The site on this target, a bacterial two-component response regulator, poses a problem of mixed chemistry. Isoleucine, valine and methionine lie among acidic and basic residues on a helical surface, beside a loop that holds proline, phenylalanine and histidine. A binder has to cover the nonpolar patches without stranding the charges between them.

Target sequence: MIATEVKILVVEDENIVAMDIKCMLMKLGYDVLGVVSNGEHAVKQAEIMSPDLILMDIIIKGSIDGIEAACRIRTKFKIPIIFLTAHSDQKTRQRAKMAEPNGYLLKPFHEAELDQVIKLSLGPKAN

Starting design, a 63-residue minibinder: MSSSDEEEEFIEAFYALVEKLLENPDKFEEFIKELEGEFSPGEIELILAFYKYRKEKNKRLNQ

This is the structural model for those sequences.
């Protein structure tokens, strides 16, 4: 079997939310490489797993948040990052924009919104 | 369950069950009684937590 599925790493620290995201991705035909719950682990797993794309919750437990994790990953790798965000203060929104992510999803979101942002963030697969 | 394939199958079953609950709110208690024959109390708690989450999510998406 030739594997052609997009490989996605999910960074989310709420188990029920992570389960919902994983279900949506699987239904859409994406390969979920893993779910991690803190920013340091996300940086490590991006190195180890080499995902095609990362869904990164901005607010996660641990010593670094999703924005800082994204910055560290982008310093080393060209992996597209989509932030998952809820309503947040203006300071946090500004920090997120300065990290120049490949896309945003405002929680909650539909499967169709998730699929659209993923495809836009990946662009042509060869690129 | 020790393999990722079994976890994925379990998650897919949860998703399908929760979709049935969301589509048939008037049959909620009847459906829960059927689940008690197939799932442990801990598994049922997870199903209900996911159902509550999905119900709130759908409410917010429709606003």

Helix 1 of the binder initially lies against target K22, C23, M26 and K27. Helix 3 covers target I16, V17, M19 and D20 and extends to the loop at P108, F109 and H110. All structures and outcomes here are computed, and none has been tested by experiment. Mutations are always in the binder, and each mutant is built on and compared with the running best, at first the starting design.

## Mutant 1

F14P+F50D greatly reduces predicted binding, and no reliable complex emerges. Binder F50 normally rests on target I16, M19 and D20, while F14 only grazes M19. Aspartate would replace a nonpolar ring with a negative charge near D20, and proline could distort helix 1. Either may be responsible.

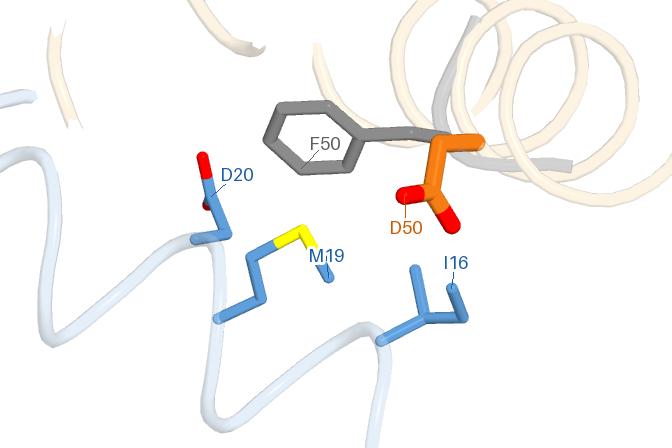
F50D overlaid on the earlier pose beside target I16, M19 and D20, with the old side chain gray, the new one orange and target residues blue. Here and below, any dashes link polar atoms that lie close in one sampled model; the text follows the consensus of the predictions, so the two can differ.

## Mutant 2

With E8Q+R54P, predicted binding is sharply reduced and the binder's placement becomes uncertain. Binder E8 lies against target M26, and R54 forms a salt bridge with target D20. Proline removes that positive charge and a backbone hydrogen bond donor in helix 3, making it the likelier cause, though it is not tested alone.

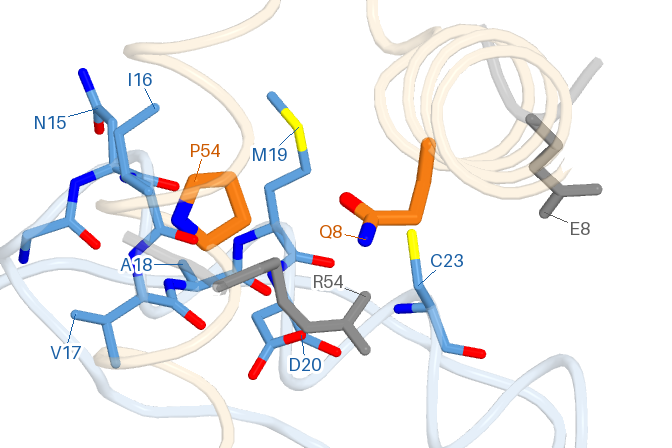
R54P and E8Q overlaid on the earlier pose, near target residues including I16, M19 and D20.

## Mutant 3

E8S+E12Q leaves predicted binding essentially unchanged. Both glutamates of binder helix 1 contact target M26; serine keeps its contact, whereas glutamine only brushes the methionine. The negative charges appear dispensable beside this nonpolar side chain. The starting design remains the running best.

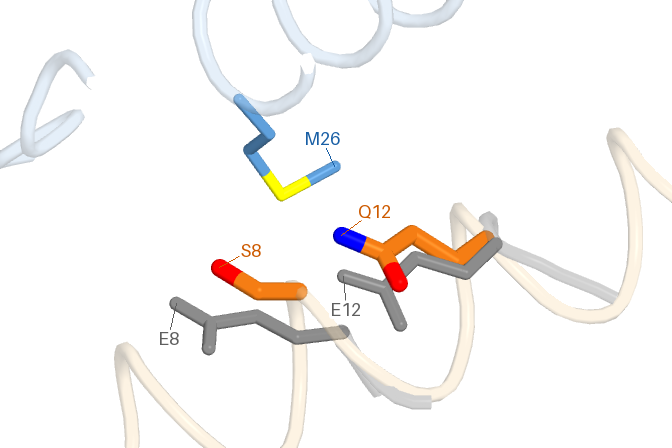
E8S and E12Q beside target M26.

## Mutant 4

For Y53L+L61I, predicted binding is much reduced, with no dependable pose. In helix 3, binder Y53 spans target I16, V17 and D20, and L61 meets the P108–H110 loop. Leucine lacks the broad face of a ring, and isoleucine branches closer to the backbone. Both are nonpolar, so shape may matter at one or both positions.

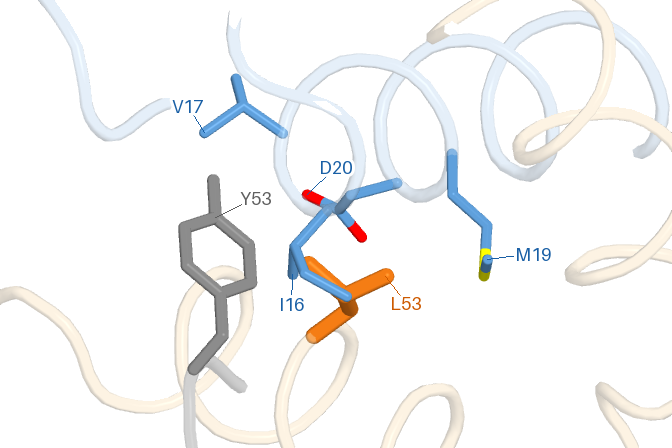
Y53L overlaid on the earlier pose, with target I16, V17, M19 and D20.

## Mutant 5

E12M+A49Q improves predicted binding and becomes the running best. Binder M12 contacts target M26 as glutamate did, but offers a flexible, nonpolar surface that should suit another methionine. In helix 3, Q49 reaches across to target I16, which alanine scarcely touched. The benefit cannot be assigned to either mutation alone.

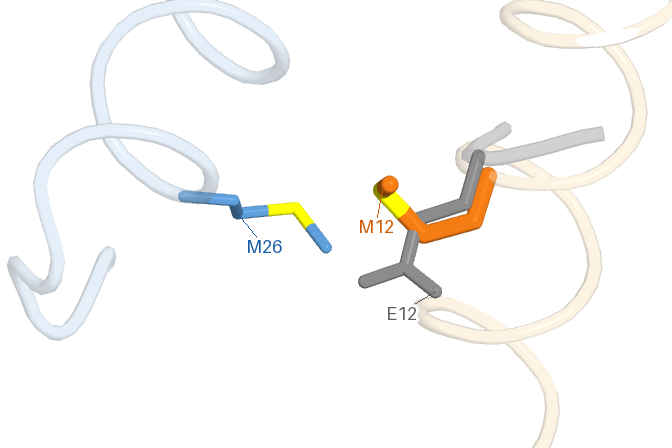
E12M beside target M26.

## Mutant 6

Under I11Y+R54P, predicted binding is heavily reduced and no trustworthy pose is found. Tyrosine adds bulk where binder I11 meets target K22, and proline again removes the salt bridge to target D20. R54P is shared with mutant 2, which strengthens the case against it and leaves the effect of tyrosine unknown.

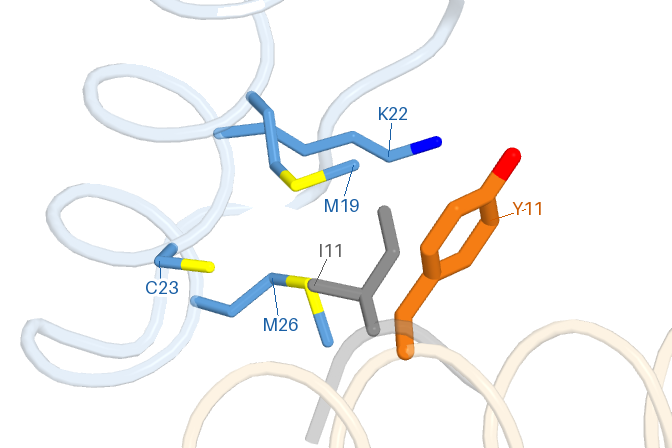
I11Y overlaid on the earlier pose, with target M19, K22, C23 and M26.

## Mutant 7

M1Q+I11H leaves predicted binding about the same. Binder residue 1 has no lasting target contact in either form. H11 leans on target M19, where isoleucine leaned on K22, and binder E8 now contacts that lysine. The contacts seem to be redistributed without net gain, and neither mutation is kept.

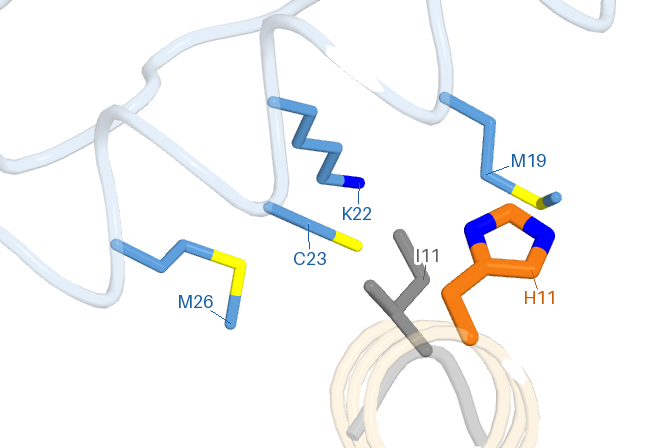
I11H among target M19, K22, C23 and M26.

## Mutant 8

Y53D+R60Q brings a large reduction in predicted binding, and the complex cannot be modelled with confidence. Aspartate takes away the ring covering target I16 and V17 and would face the like charge of target D20. This seems the more disruptive mutation, but the replacement of binder R60, which rests on target P108, may contribute.

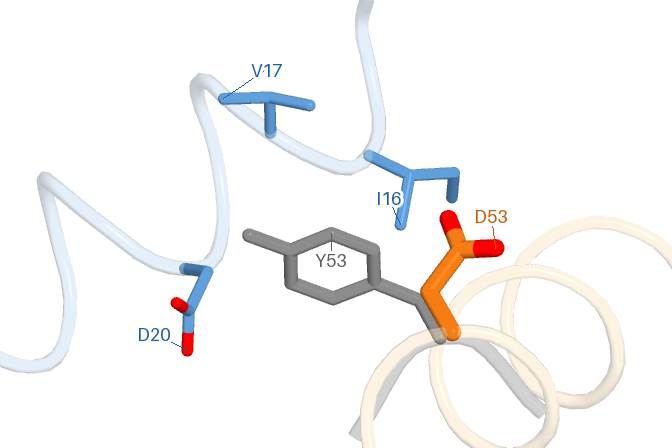
Y53D overlaid on the earlier pose, with target I16, V17 and D20.

## Mutant 9

With I11H+N58E, predicted binding is effectively unchanged. Binder H11 again moves from target K22 to M19, and residue 58 makes no steady contact before or after. Binder E8 gains a salt bridge to K22, and Y53 a hydrogen bond to target D20, yet these bring no evident advantage. The running best stays.

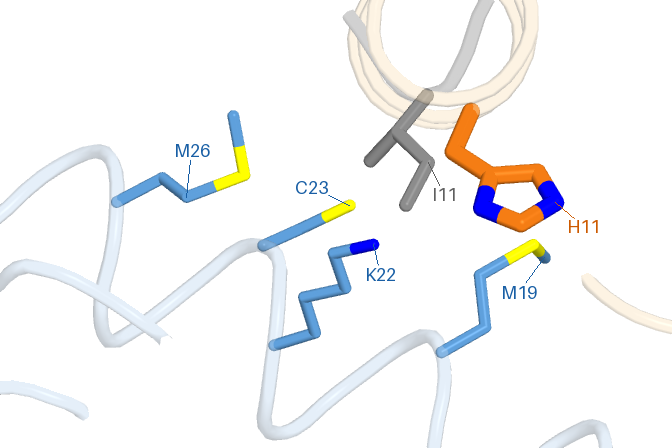
I11H with target M19, K22, C23 and M26.

## Mutant 10

D5P+F31A makes no appreciable difference to predicted binding and is not retained. Neither binder position engages the target steadily, though binder S3 gains a hydrogen bond to target K22. Proline may be tolerated here because the first turn of a helix does not need its backbone donor.

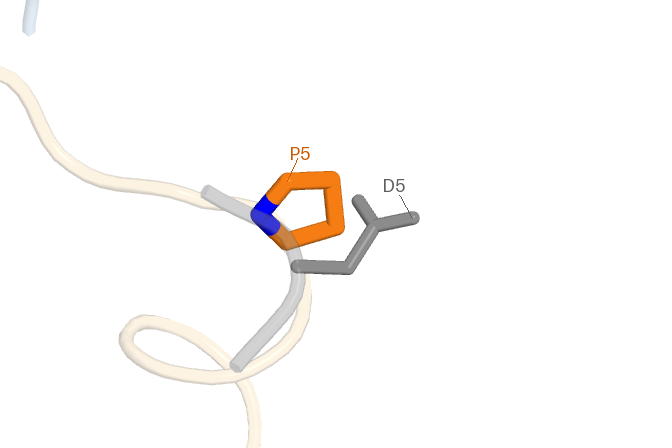
D5P, with no target residue close enough to be drawn.

## Mutant 11

Q49W+F50A strongly reduces predicted binding and yields no convincing pose. In the running best, binder Q49 covers target I16 and F50 lies over M19 and D20. Alanine would leave a gap, and tryptophan next door may crowd I16. Together with mutant 1, this suggests that the ring at position 50 matters, although neither mutant isolates it.

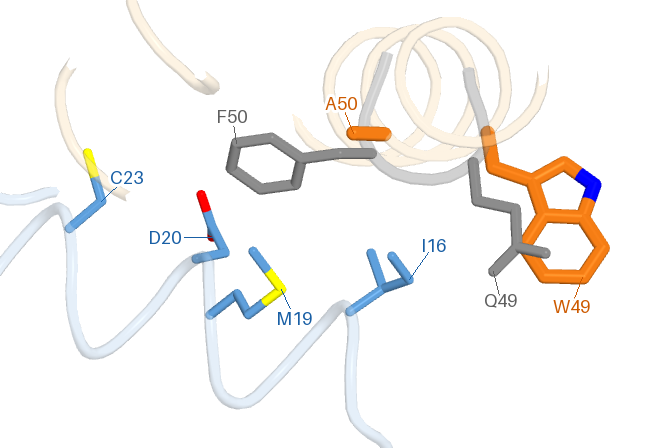
F50A and Q49W overlaid on the earlier pose, with target I16, M19, D20 and C23.

## Mutant 12

For L46M+L61E, predicted binding is reduced. Binder L46 sits firmly on target M19, whereas methionine only skims I16 and M19. E61 hydrogen-bonds to target H110 but gives up leucine's contacts with P108 and F109. The new polar bond apparently fails to repay the nonpolar contact lost at the two positions.

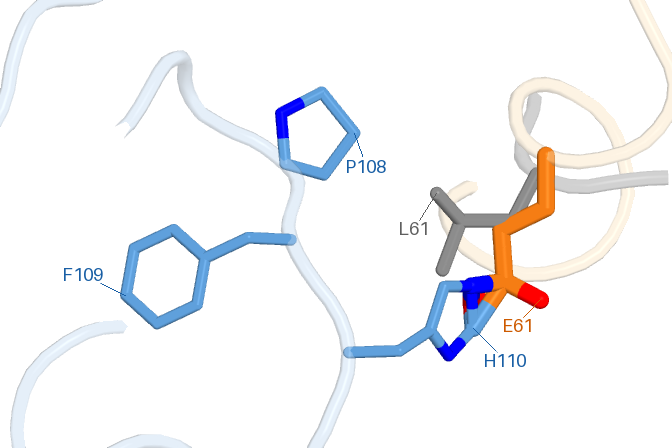
L61E beside target P108, F109 and H110.

## Mutant 13

With E8N+I11H, predicted binding is improved, and both mutations are carried forward. Binder N8 keeps the contact with target M26 and also lies against K22, hydrogen-bonding to it. H11 now touches both M19 and K22 and adds its own hydrogen bond to the lysine. Since I11H brought no gain in mutants 7 and 9, asparagine probably makes the difference, alone or by cooperating with histidine.

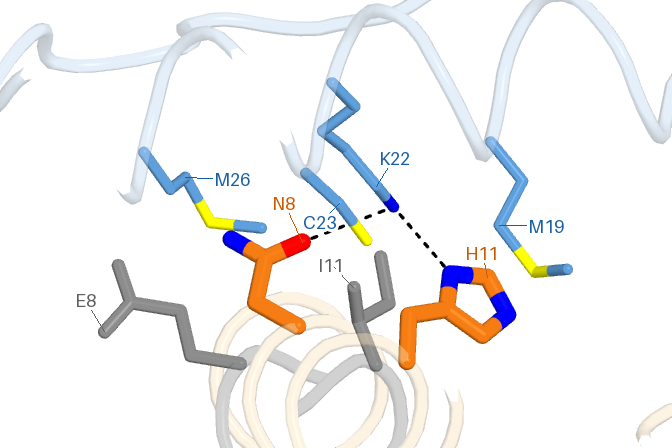
I11H and E8N with target M19, K22, C23 and M26.

## Mutant 14

Y15R+Y53F leaves predicted binding broadly unchanged and is set aside. Binder R15 preserves the contact with target C23 and turns tyrosine's hydrogen bond to E111 into a salt bridge, but it also approaches the positive K27, which may cancel the benefit. F53 still covers target I16, V17 and D20, suggesting that the ring matters more than its hydroxyl.

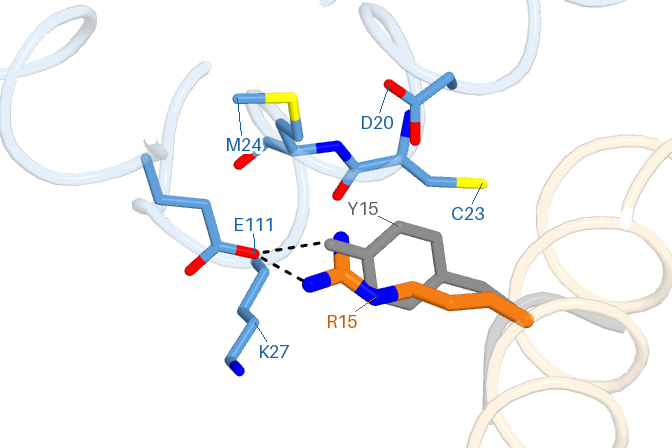
Y15R with target D20, C23, M24, K27 and E111.

## Mutant 15

M12R+R54G reduces predicted binding severely, leaving the pose unresolved. Arginine puts a charge where binder M12 covers target C23 and M26, close to K27. Glycine removes the salt bridge to target D20 and may loosen helix 3. Every replacement of R54 so far fares badly, but each also disfavors a helix and comes with a second mutation.

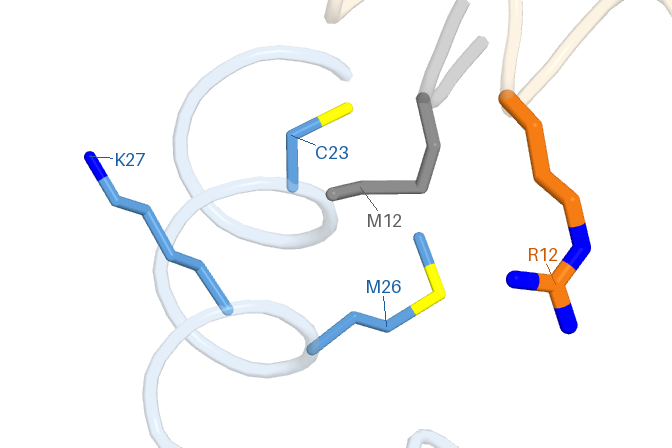
M12R overlaid on the earlier pose, with target C23, M26 and K27.

## Mutant 16

F14I+F39L improves predicted binding by a large margin and becomes the running best. Binder I14 settles against target M19, with which phenylalanine had no stable contact. Elsewhere, binder M12 extends to target K27 and Y53 hydrogen-bonds to D20. The smaller isoleucine may seat helix 1 better, but L39, in a loop with no steady target contact, could also act through the binder's fold.

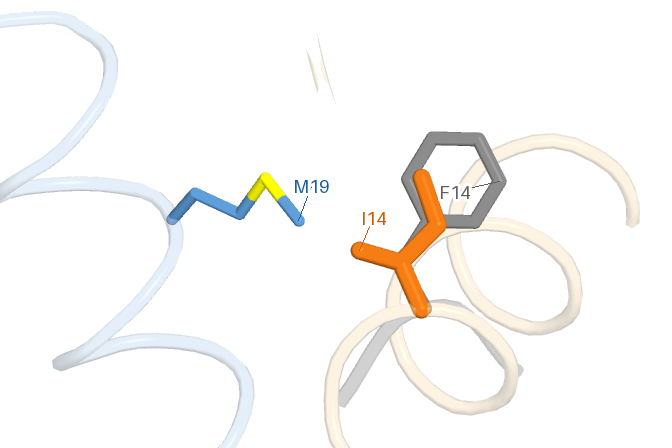
F14I beside target M19.

## Mutant 17

After M1Q+K33S, predicted binding is virtually unchanged. Neither the binder's first residue nor position 33 in helix 2 holds a contact with the target, before or after mutation, which fits the lack of effect. Neither mutation is kept.

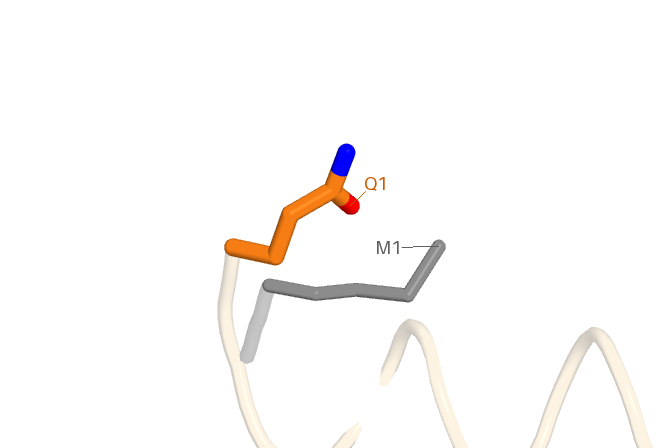
M1Q, with no target residue near enough to appear.

## Mutant 18

M12I+L46I reduces predicted binding. Binder M12 stretches across target C23, M26 and K27, but the shorter isoleucine reaches only M26. I46 still meets target M19, although binder F50 loses its contact with I16. Branching near the backbone may limit reach or shift the packing at either position, and the running best stands.

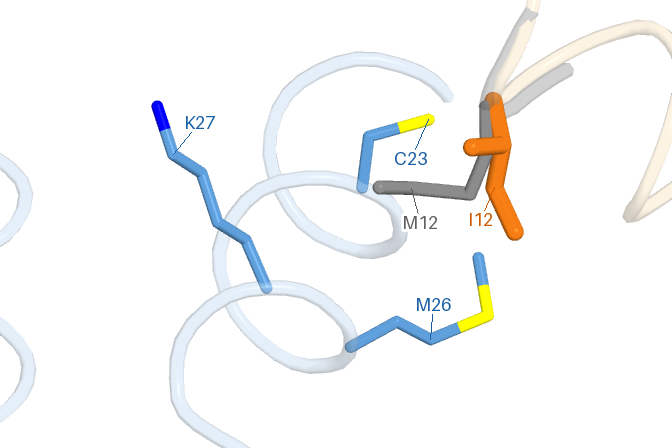
M12I with target C23, M26 and K27.

## The final design and its site

The best design overall is mutant 16, which carries E8N+I11H+E12M+F14I+F39L+A49Q. Its interface is modelled with confidence, and its predicted binding is greatly improved over the start.

Final sequence: MSSSDEENEFHMAIYALVEKLLENPDKFEEFIKELEGELSPGEIELILQFYKYRKEKNKRLNQ

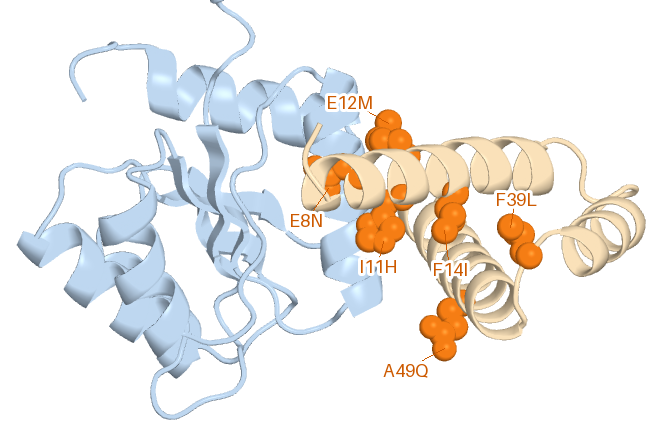
The final complex, with the target pale blue, the binder pale orange and side chains that differ from the start as orange spheres.

Because the mutations come in pairs, preferences at single positions remain inferences. On binder helix 3, the predictions favor aromatic rings at 50 and 53 over the patch formed by target I16, V17 and M19, flanked by L46 and Q49. Target D20 is met by salt bridges from R54 and K57, and K57 also hydrogen-bonds to the backbone of target F109. R60 and the nonpolar L61 cover the target loop.

On helix 1, the predictions favor a long, flexible nonpolar residue at 12 across target C23 and M26, a compact one at 14 against M19, and neutral hydrogen-bonding partners at 8 and 11 for K22. Binder Y15 touches target C23 and M24 and hydrogen-bonds to E111, while binder E19 pairs with target K27, despite lying near the like charge of E111.

The predictions argue against acidic residues facing target D20, loss of the ring at binder position 50 or 53, proline or glycine at 54, and trading nonpolar coverage for an isolated polar bond. They favor a binder that covers the nonpolar surface closely and places polar partners at the charges within it.